# Nanobody substitutions against a Clostridium anti-sigma factor antagonist

One isoleucine stood out at this site on the anti-sigma factor antagonist from Clostridium: it lay on a helix beside several acidic residues, and three side chains of the starting nanobody gathered around it. All structures and outcomes here were computed, with no binding measurement behind them.

Target sequence: MNVNIKDMEDKKYIQLIGNLDGNSSNDVTEQVLDILNENNNIVIDMGKCPYVSSAGLRSLLTIGKTIKLKSGHMNIINLSEDVKEIMEITGFSGIFKGFED

Starting nanobody: EVQVVESGGGLVQPGGSLRLSCAASGFIFPGVIDVIAWYRQAPGNQHERVAIINKGGRSHYPDSVKGRFTISRDNAKNTGYLQMNSLKSEDTAVYYCARLLFDYGGWEESEYWGQGTQVTVSS

Structure prediction before any mutation:
Amino acid sequence: MNVNIKDMEDKKYIQLIGNLDGNSSNDVTEQVLDILNENNNIVIDMGKCPYVSSAGLRSLLTIGKTIKLKSGHMNIINLSEDVKEIMEITGFSGIFKGFED
Amino acid sequence: EVQVVESGGGLVQPGGSLRLSCAASGFIFPGVIDVIAWYRQAPGNQHERVAIINKGGRSHYPDSVKGRFTISRDNAKNTGYLQMNSLKSEDTAVYYCARLLFDYGGWEESEYWGQGTQVTVSS
């Protein structure tokens, strides 16, 4: 799992490359939470993230909870069909929509 | 507290079938998101999700088991099932049932795992 970070005018762009699972999710969470100390408006690009485990979903929820506490926004973009389906089945798509601006 | 217990594992020949059960006991609040998932782990491997189903019956499978495994649930009995057909030696693993609960009005989540049931596919 690689995490690429780019500054935009008023938000952070974060690209996740690889599987979001029990091996990667803690590291991803730590890196994203560190970013929230600088800017709590983020975009997470999951176009190169083909798989999300339950641990990965919990990581995204943890990030979203932290963003809500900071009155920020999280937008997740470019979901693959498989990951989109997992998020629909688990109800996370509706939860993550609540974090959007 | 919700408790989860798997059953139905055992020894089977290649090409055979098994049906696993995932019984939950305890109180689950109405209105929570309530998902049943099956994972497996062979020695030396990480957990792999092999099936997932929501309360409404929408399900998903990885390619490794698609067409061979079928997840279902009986909401009245608070029980999930994994029908495993056309079993192969590479399906040998400990199979775990997980129940993922989310409160609609909160950011609260709970995950309940069973102890696992051994499935062995060998001639």

Residues were numbered sequentially along each chain, without an antibody numbering scheme. In the starting nanobody's CDR2, I52, N54 and R58 met that isoleucine, target I89, while H60 lay against target D82, E85 and I86. Framework R49 reached target Y51, V52 and I86. In CDR3, F102 rested on target F92, W107 covered a patch including target L61, K65 and I95, and E111 engaged target S54 and R58.

Each variant carried nanobody substitutions made on the running best, initially the starting design, and was compared with it.

## I52F

I52F, in CDR2, ranked far worse than the starting design. The isoleucine had packed against target I89, and with phenylalanine the model could not place the nanobody reliably. The aromatic ring was probably too bulky for this contact.

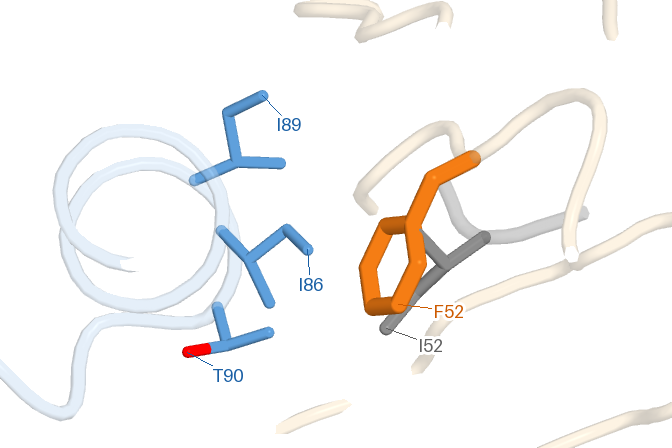
I52F beside target I86, I89 and T90, with the old side chain gray, the new one orange and target residues blue. The close-ups each come from a single predicted structure, whose polar contacts are dashed; the text follows the consensus of the predictions, so the two can differ.

## I53L/E111R

By the model, I53L/E111R was far less likely to bind. CDR2 I53 had only grazed target I89, whereas CDR3 E111 had a hydrogen bond to target S54 and a salt bridge to target R58. No dependable complex emerged. Facing one arginine with another was a plausible cause, though the leucine was not tested separately.

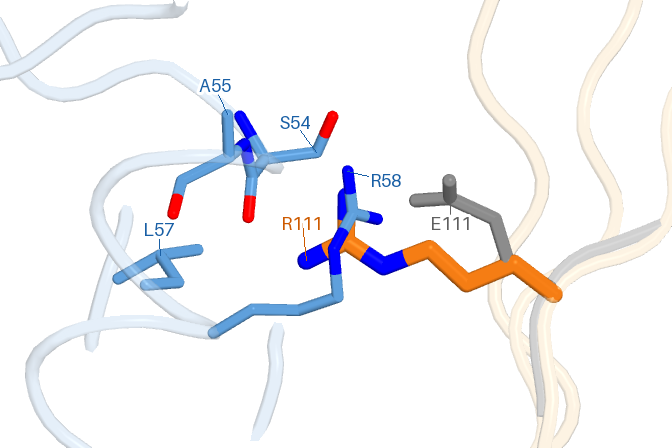
E111R laid onto the earlier design's pose, near target S54, A55, L57 and R58.

## N54R/E109D

N54R/E109D scored far below the running best. CDR2 N54 had both packed against target I89 and hydrogen-bonded to its backbone, while CDR3 E109 had lightly touched target R58 and L61. The variant's placement was uncertain. A long arginine may have been unable to copy the short amide's bond, but either substitution could have contributed.

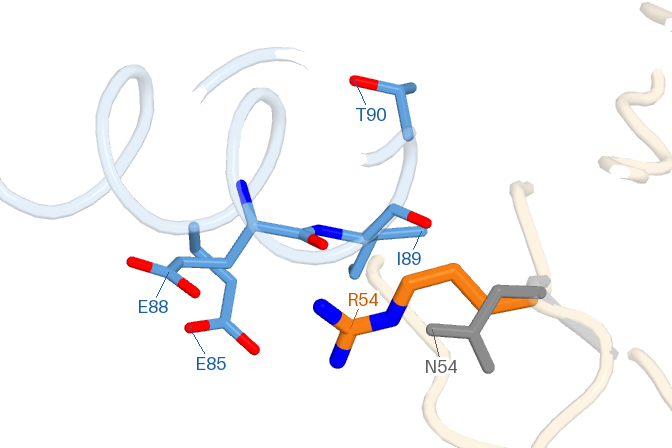
N54R overlaid on the earlier design's pose, with target E85, E88, I89 and T90.

## R58S

R58S was predicted to diminish binding. This CDR2 arginine had paired with target E85 and leaned on I89, and without it the model settled on no clear arrangement. Serine, short and uncharged, presumably offered neither the reach nor the charge for this acidic stretch of helix.

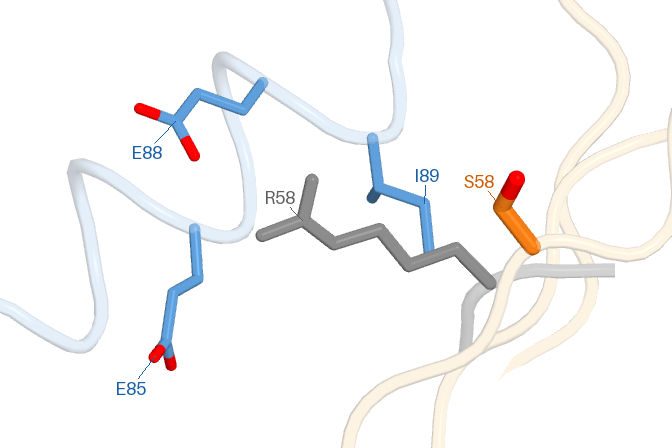
R58S next to target E85, E88 and I89.

## V35I/I52A

V35I/I52A ranked worse than the running best. CDR1 V35 had sat at the fringe of target I89 and T90, and CDR2 I52 had rested on I89. The new contacts could not be read with confidence. Alanine probably gave up nonpolar packing that a slightly larger residue at 35 did not replace.

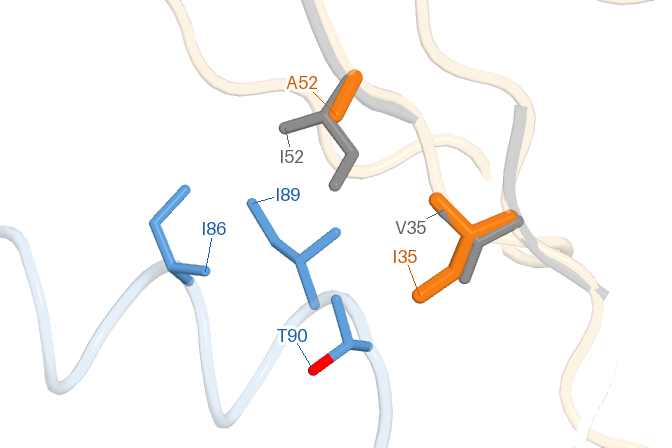
V35I/I52A laid onto the earlier design's pose, beside target I86, I89 and T90.

## N54F

With N54F, the nanobody was far less likely to bind, by the model. No reliable pose remained. Phenylalanine's side chain could not supply the hydrogen bond from CDR2 to the backbone of target I89. Together with the arginine variant, this suggested that position 54 suited a compact polar residue.

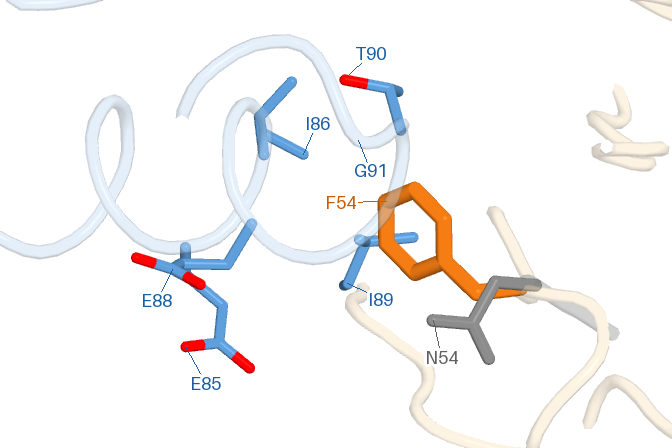
N54F overlaid on the earlier design's pose, among target E85, I86, E88, I89, T90 and G91.

## I33N

I33N scored above the starting design and became the running best. In CDR1, isoleucine had merely brushed target T90 and G91, whereas asparagine hydrogen-bonded to the T90 backbone. An amide likely suited the accessible backbone at this helix end better than a hydrocarbon did.

Contacts also shifted elsewhere. Nanobody Y39 gained a hydrogen bond to the backbone of target S54, and Y104 gained packing against target L61 and T90. Nanobody W107 lost its backbone hydrogen bond to target K65 and its contact with F99, and nanobody E111 lost its bond to target S54.

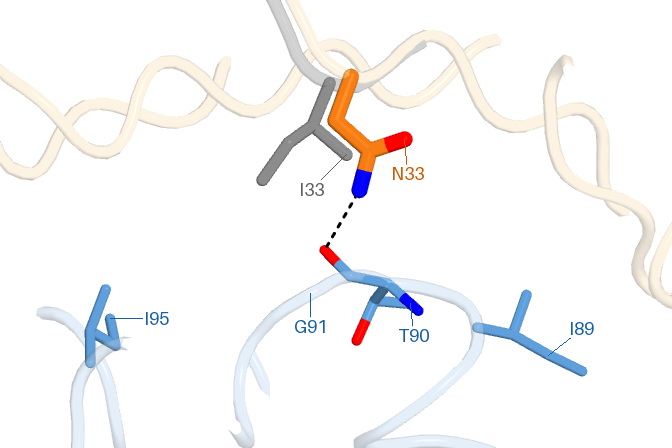
I33N beside target I89, T90, G91 and I95.

## V35D

V35D was predicted to diminish binding sharply. The CDR1 valine had made only glancing contact with target I89 and T90, and the variant had no trustworthy pose, so the contacts alone did not explain the drop. Partly burying a charge may have been costly.

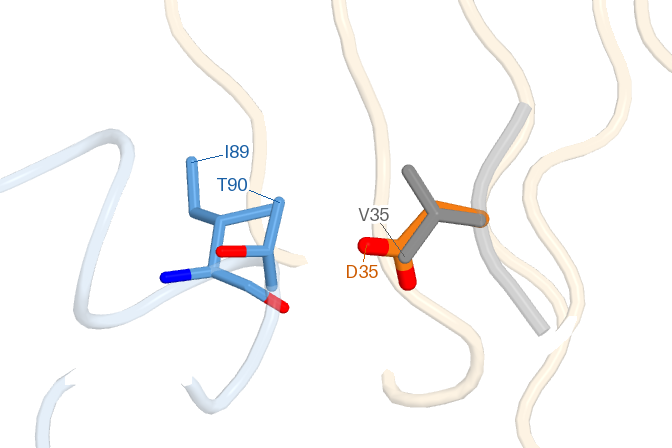
V35D laid onto the earlier design's pose, near target I89 and T90.

## S59A/H60L

The CDR2 pair S59A/H60L ranked far worse. Position 59 stayed marginal to the interface. H60 had lain against target D82, E85 and I86, while leucine met E85 and I89 instead. In the framework, Y39 lost its bond to the target S54 backbone, and R49 lost its packing and backbone bond with target Y51. Histidine's polar ring probably fitted the acidic patch better, although the pair did not isolate it.

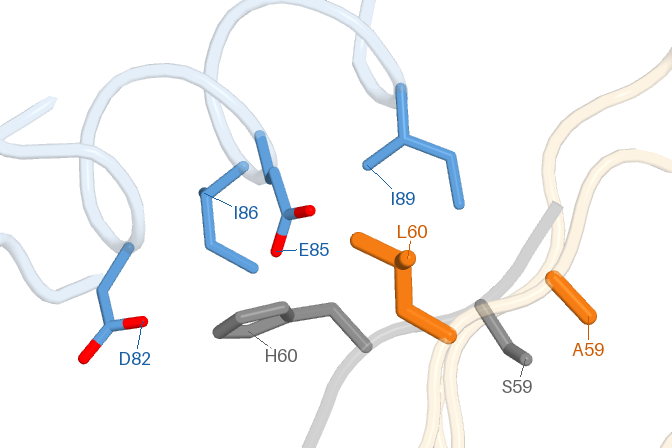
S59A/H60L with target D82, E85, I86 and I89.

## E109M/E111Q

E109M/E111Q was predicted to boost binding, and both substitutions joined I33N in the running best. Beforehand, each of these CDR3 glutamates had formed a salt bridge with target R58. Methionine instead packed against target S54 and R58, and glutamine hydrogen-bonded to S54. Nanobody G106 gained a backbone bond to target K65, while R49 lost one to target Y51. Packing and a neutral hydrogen bond apparently outweighed the salt bridges, perhaps because charged groups are costly to strip of water.

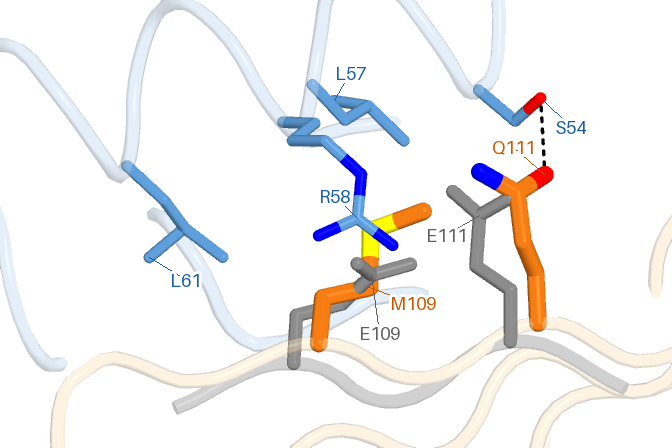
E109M/E111Q beside target S54, L57, R58 and L61.

## Y104F/G106A

Y104F/G106A ranked better and was carried forward as the running best. In CDR3, Y104 had hydrogen-bonded to the target T90 backbone and packed against G91 and I95. Phenylalanine gave up that bond but covered target L61, T90, G91, F92 and I95. Position 106 lost its backbone bond to target K65, which alanine only skimmed. Broader hydrophobic packing may have repaid both lost bonds, though alanine could also have stiffened the loop.

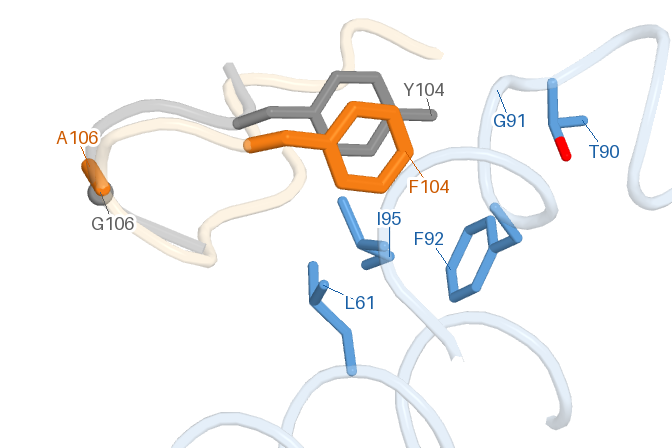
Y104F/G106A with target L61, T90, G91, F92 and I95.

## L100H/E108Y

L100H/E108Y scored below the running best. In CDR3, L100 had packed against target S54, which histidine hardly reached. Position 108 remained peripheral, grazing target L61 and K65 as glutamate and R58 and L61 as tyrosine. Framework R49 also lost its packing against target Y51. The variant seemed to surrender close contacts without gaining any from the new ring.

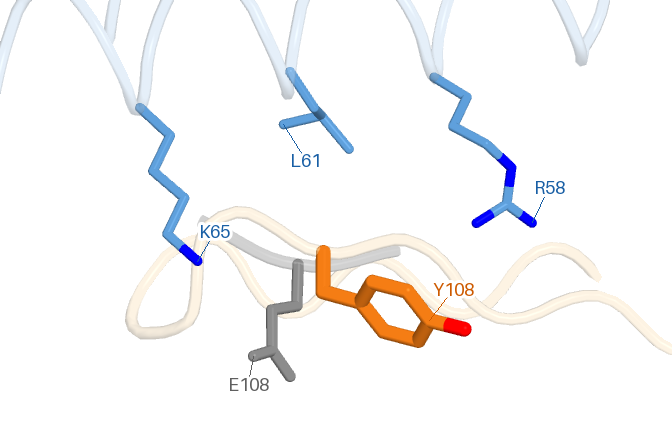
E108Y near target R58, L61 and K65.

## F102V/Q111Y

The model rated F102V/Q111Y less likely to bind. In CDR3, F102 had spanned target L57, T90 and F92, and valine kept only F92. Tyrosine at 111 exchanged the hydrogen bond to target S54 for packing against S54, A55 and R58.

Nanobody Y39 gained a bond to target S54 and M109 reached target F92, but F104 lost target L61 and T90, and nanobody R58 stopped packing against target E88. Thinner aromatic coverage of the hydrophobic patch was one possible explanation.

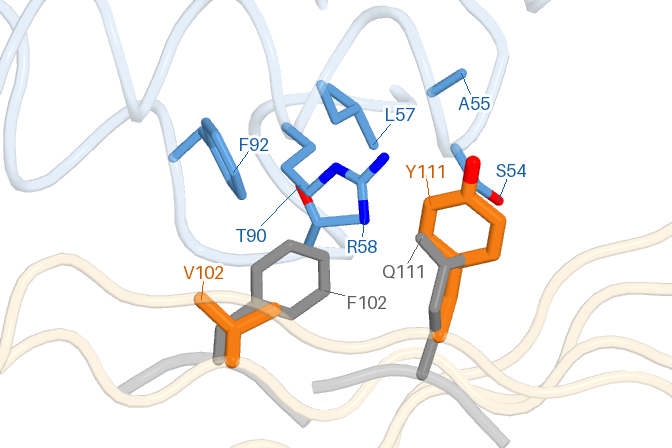
F102V/Q111Y among target S54, A55, L57, R58, T90 and F92.

## N33L/W107H

N33L/W107H scored far below the running best. Leucine in CDR1 lost the bond to the target T90 backbone, leaving faint contacts like those of the original isoleucine. In CDR3, W107 had stretched across target L61, G64, K65, K68 and I95, while the smaller histidine retained only L61 and K65. Both losses plausibly mattered.

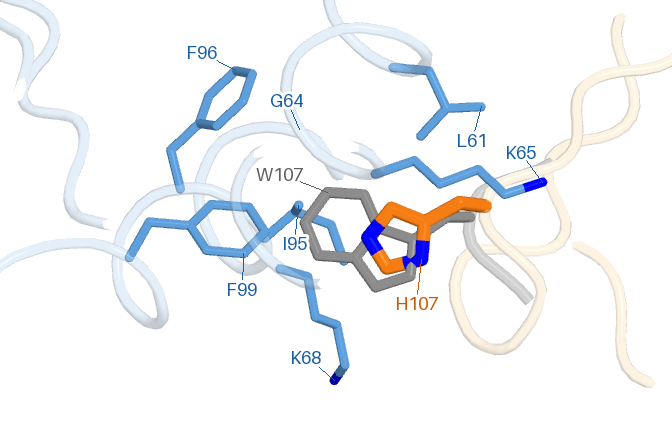
W107H with target L61, G64, K65, K68, I95, F96 and F99.

## N33D/R58G

N33D/R58G ranked worse. Aspartate in CDR1 made no lasting contact with the target, possibly because it lacked asparagine's hydrogen-bond donor for the T90 backbone. Glycine in CDR2 removed salt bridges to target E85 and E88, along with packing against E88 and I89. That loss was consistent with the result for R58S.

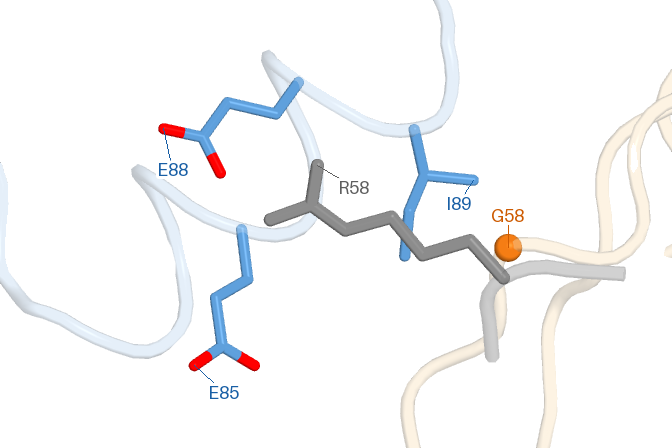
R58G beside target E85, E88 and I89.

## V35N/I52A

Predicted binding diminished with V35N/I52A. Asparagine in CDR1 packed against target T90, which valine had scarcely touched. However, CDR2 I52 had rested on target I86 and I89, and alanine kept only a trace of contact with I86. Nanobody R58 also lost packing against target E88. Both variants containing I52A pointed to alanine being too small, though neither tested it alone.

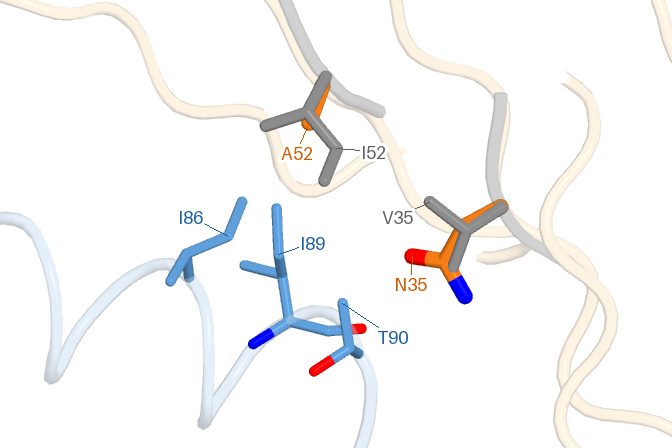
V35N/I52A near target I86, I89 and T90.

## N54I/M109D

N54I/M109D was far less likely to bind, by the model. CDR2 N54 had bonded to the target I89 backbone, and CDR3 M109 had packed against target S54, L57 and R58, with a backbone bond to the last. The variant could not be placed with confidence. Losing the amide at one position and the long nonpolar chain at the other may each have hurt.

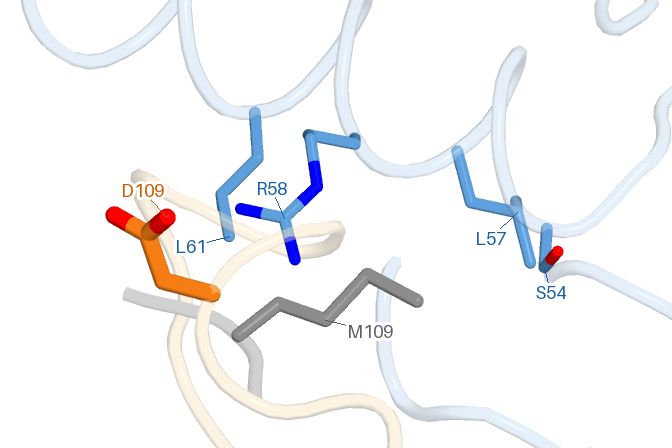
M109D overlaid on the earlier design's pose, with target S54, L57, R58 and L61.

## N33S/S59R

N33S/S59R ranked about level with the running best, which was retained. Serine in CDR1 preserved the hydrogen bond to the target T90 backbone, and arginine in CDR2 skirted target E85 and I89 just as S59 had. A small hydroxyl apparently could stand in for the amide at 33.

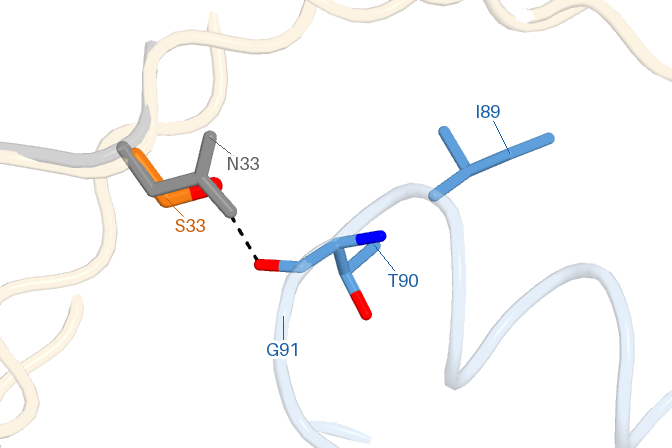
N33S beside target I89, T90 and G91.

## I33N/Y104F/G106A/E109M/E111Q

The best design overall combined these five substitutions. It ranked far better than the start, and its interface was predicted with confidence.

Final nanobody: EVQVVESGGGLVQPGGSLRLSCAASGFIFPGVNDVIAWYRQAPGNQHERVAIINKGGRSHYPDSVKGRFTISRDNAKNTGYLQMNSLKSEDTAVYYCARLLFDFGAWEMSQYWGQGTQVTVSS

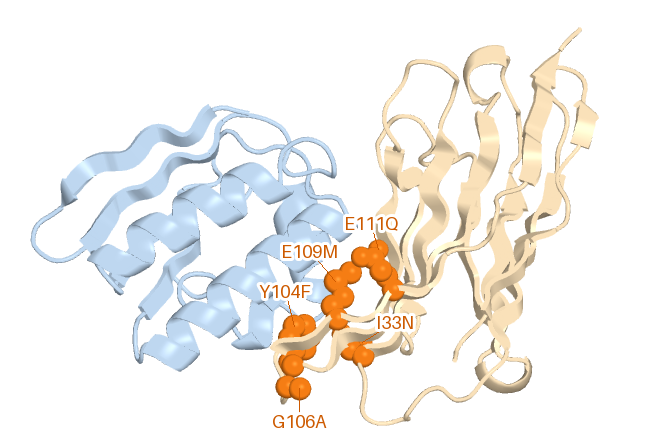
The whole final complex, with the target pale blue, the nanobody pale orange and side chains that differed from the start as orange spheres.

## What the predictions favored

Around target I89, the predictions favored the original CDR2: a medium-sized aliphatic residue at 52, a compact amide at 54 for the backbone, arginine at 58 for target E85 and E88, and histidine at 60 beside target D82. In CDR1, they favored a small hydrogen-bond donor at 33, asparagine or apparently serine, for the target T90 backbone. Framework Y39 and R49 added backbone bonds but were never varied.

In CDR3, they favored aromatic F102, F104 and W107 across the hydrophobic surface of target L57, L61, F92 and I95. Near target S54 and R58, they preferred nonpolar L100 and M109 with the neutral amide Q111. All of these CDR3 preferences rested on paired substitutions.

The predictions argued most directly against phenylalanine at nanobody positions 52 or 54, aspartate at 35 and shortening the arginine at 58. Paired substitutions also cautioned against alanine at 52, leucine at 60, leucine or aspartate at 33, smaller residues at 102 and 107, and charge at 109 or 111.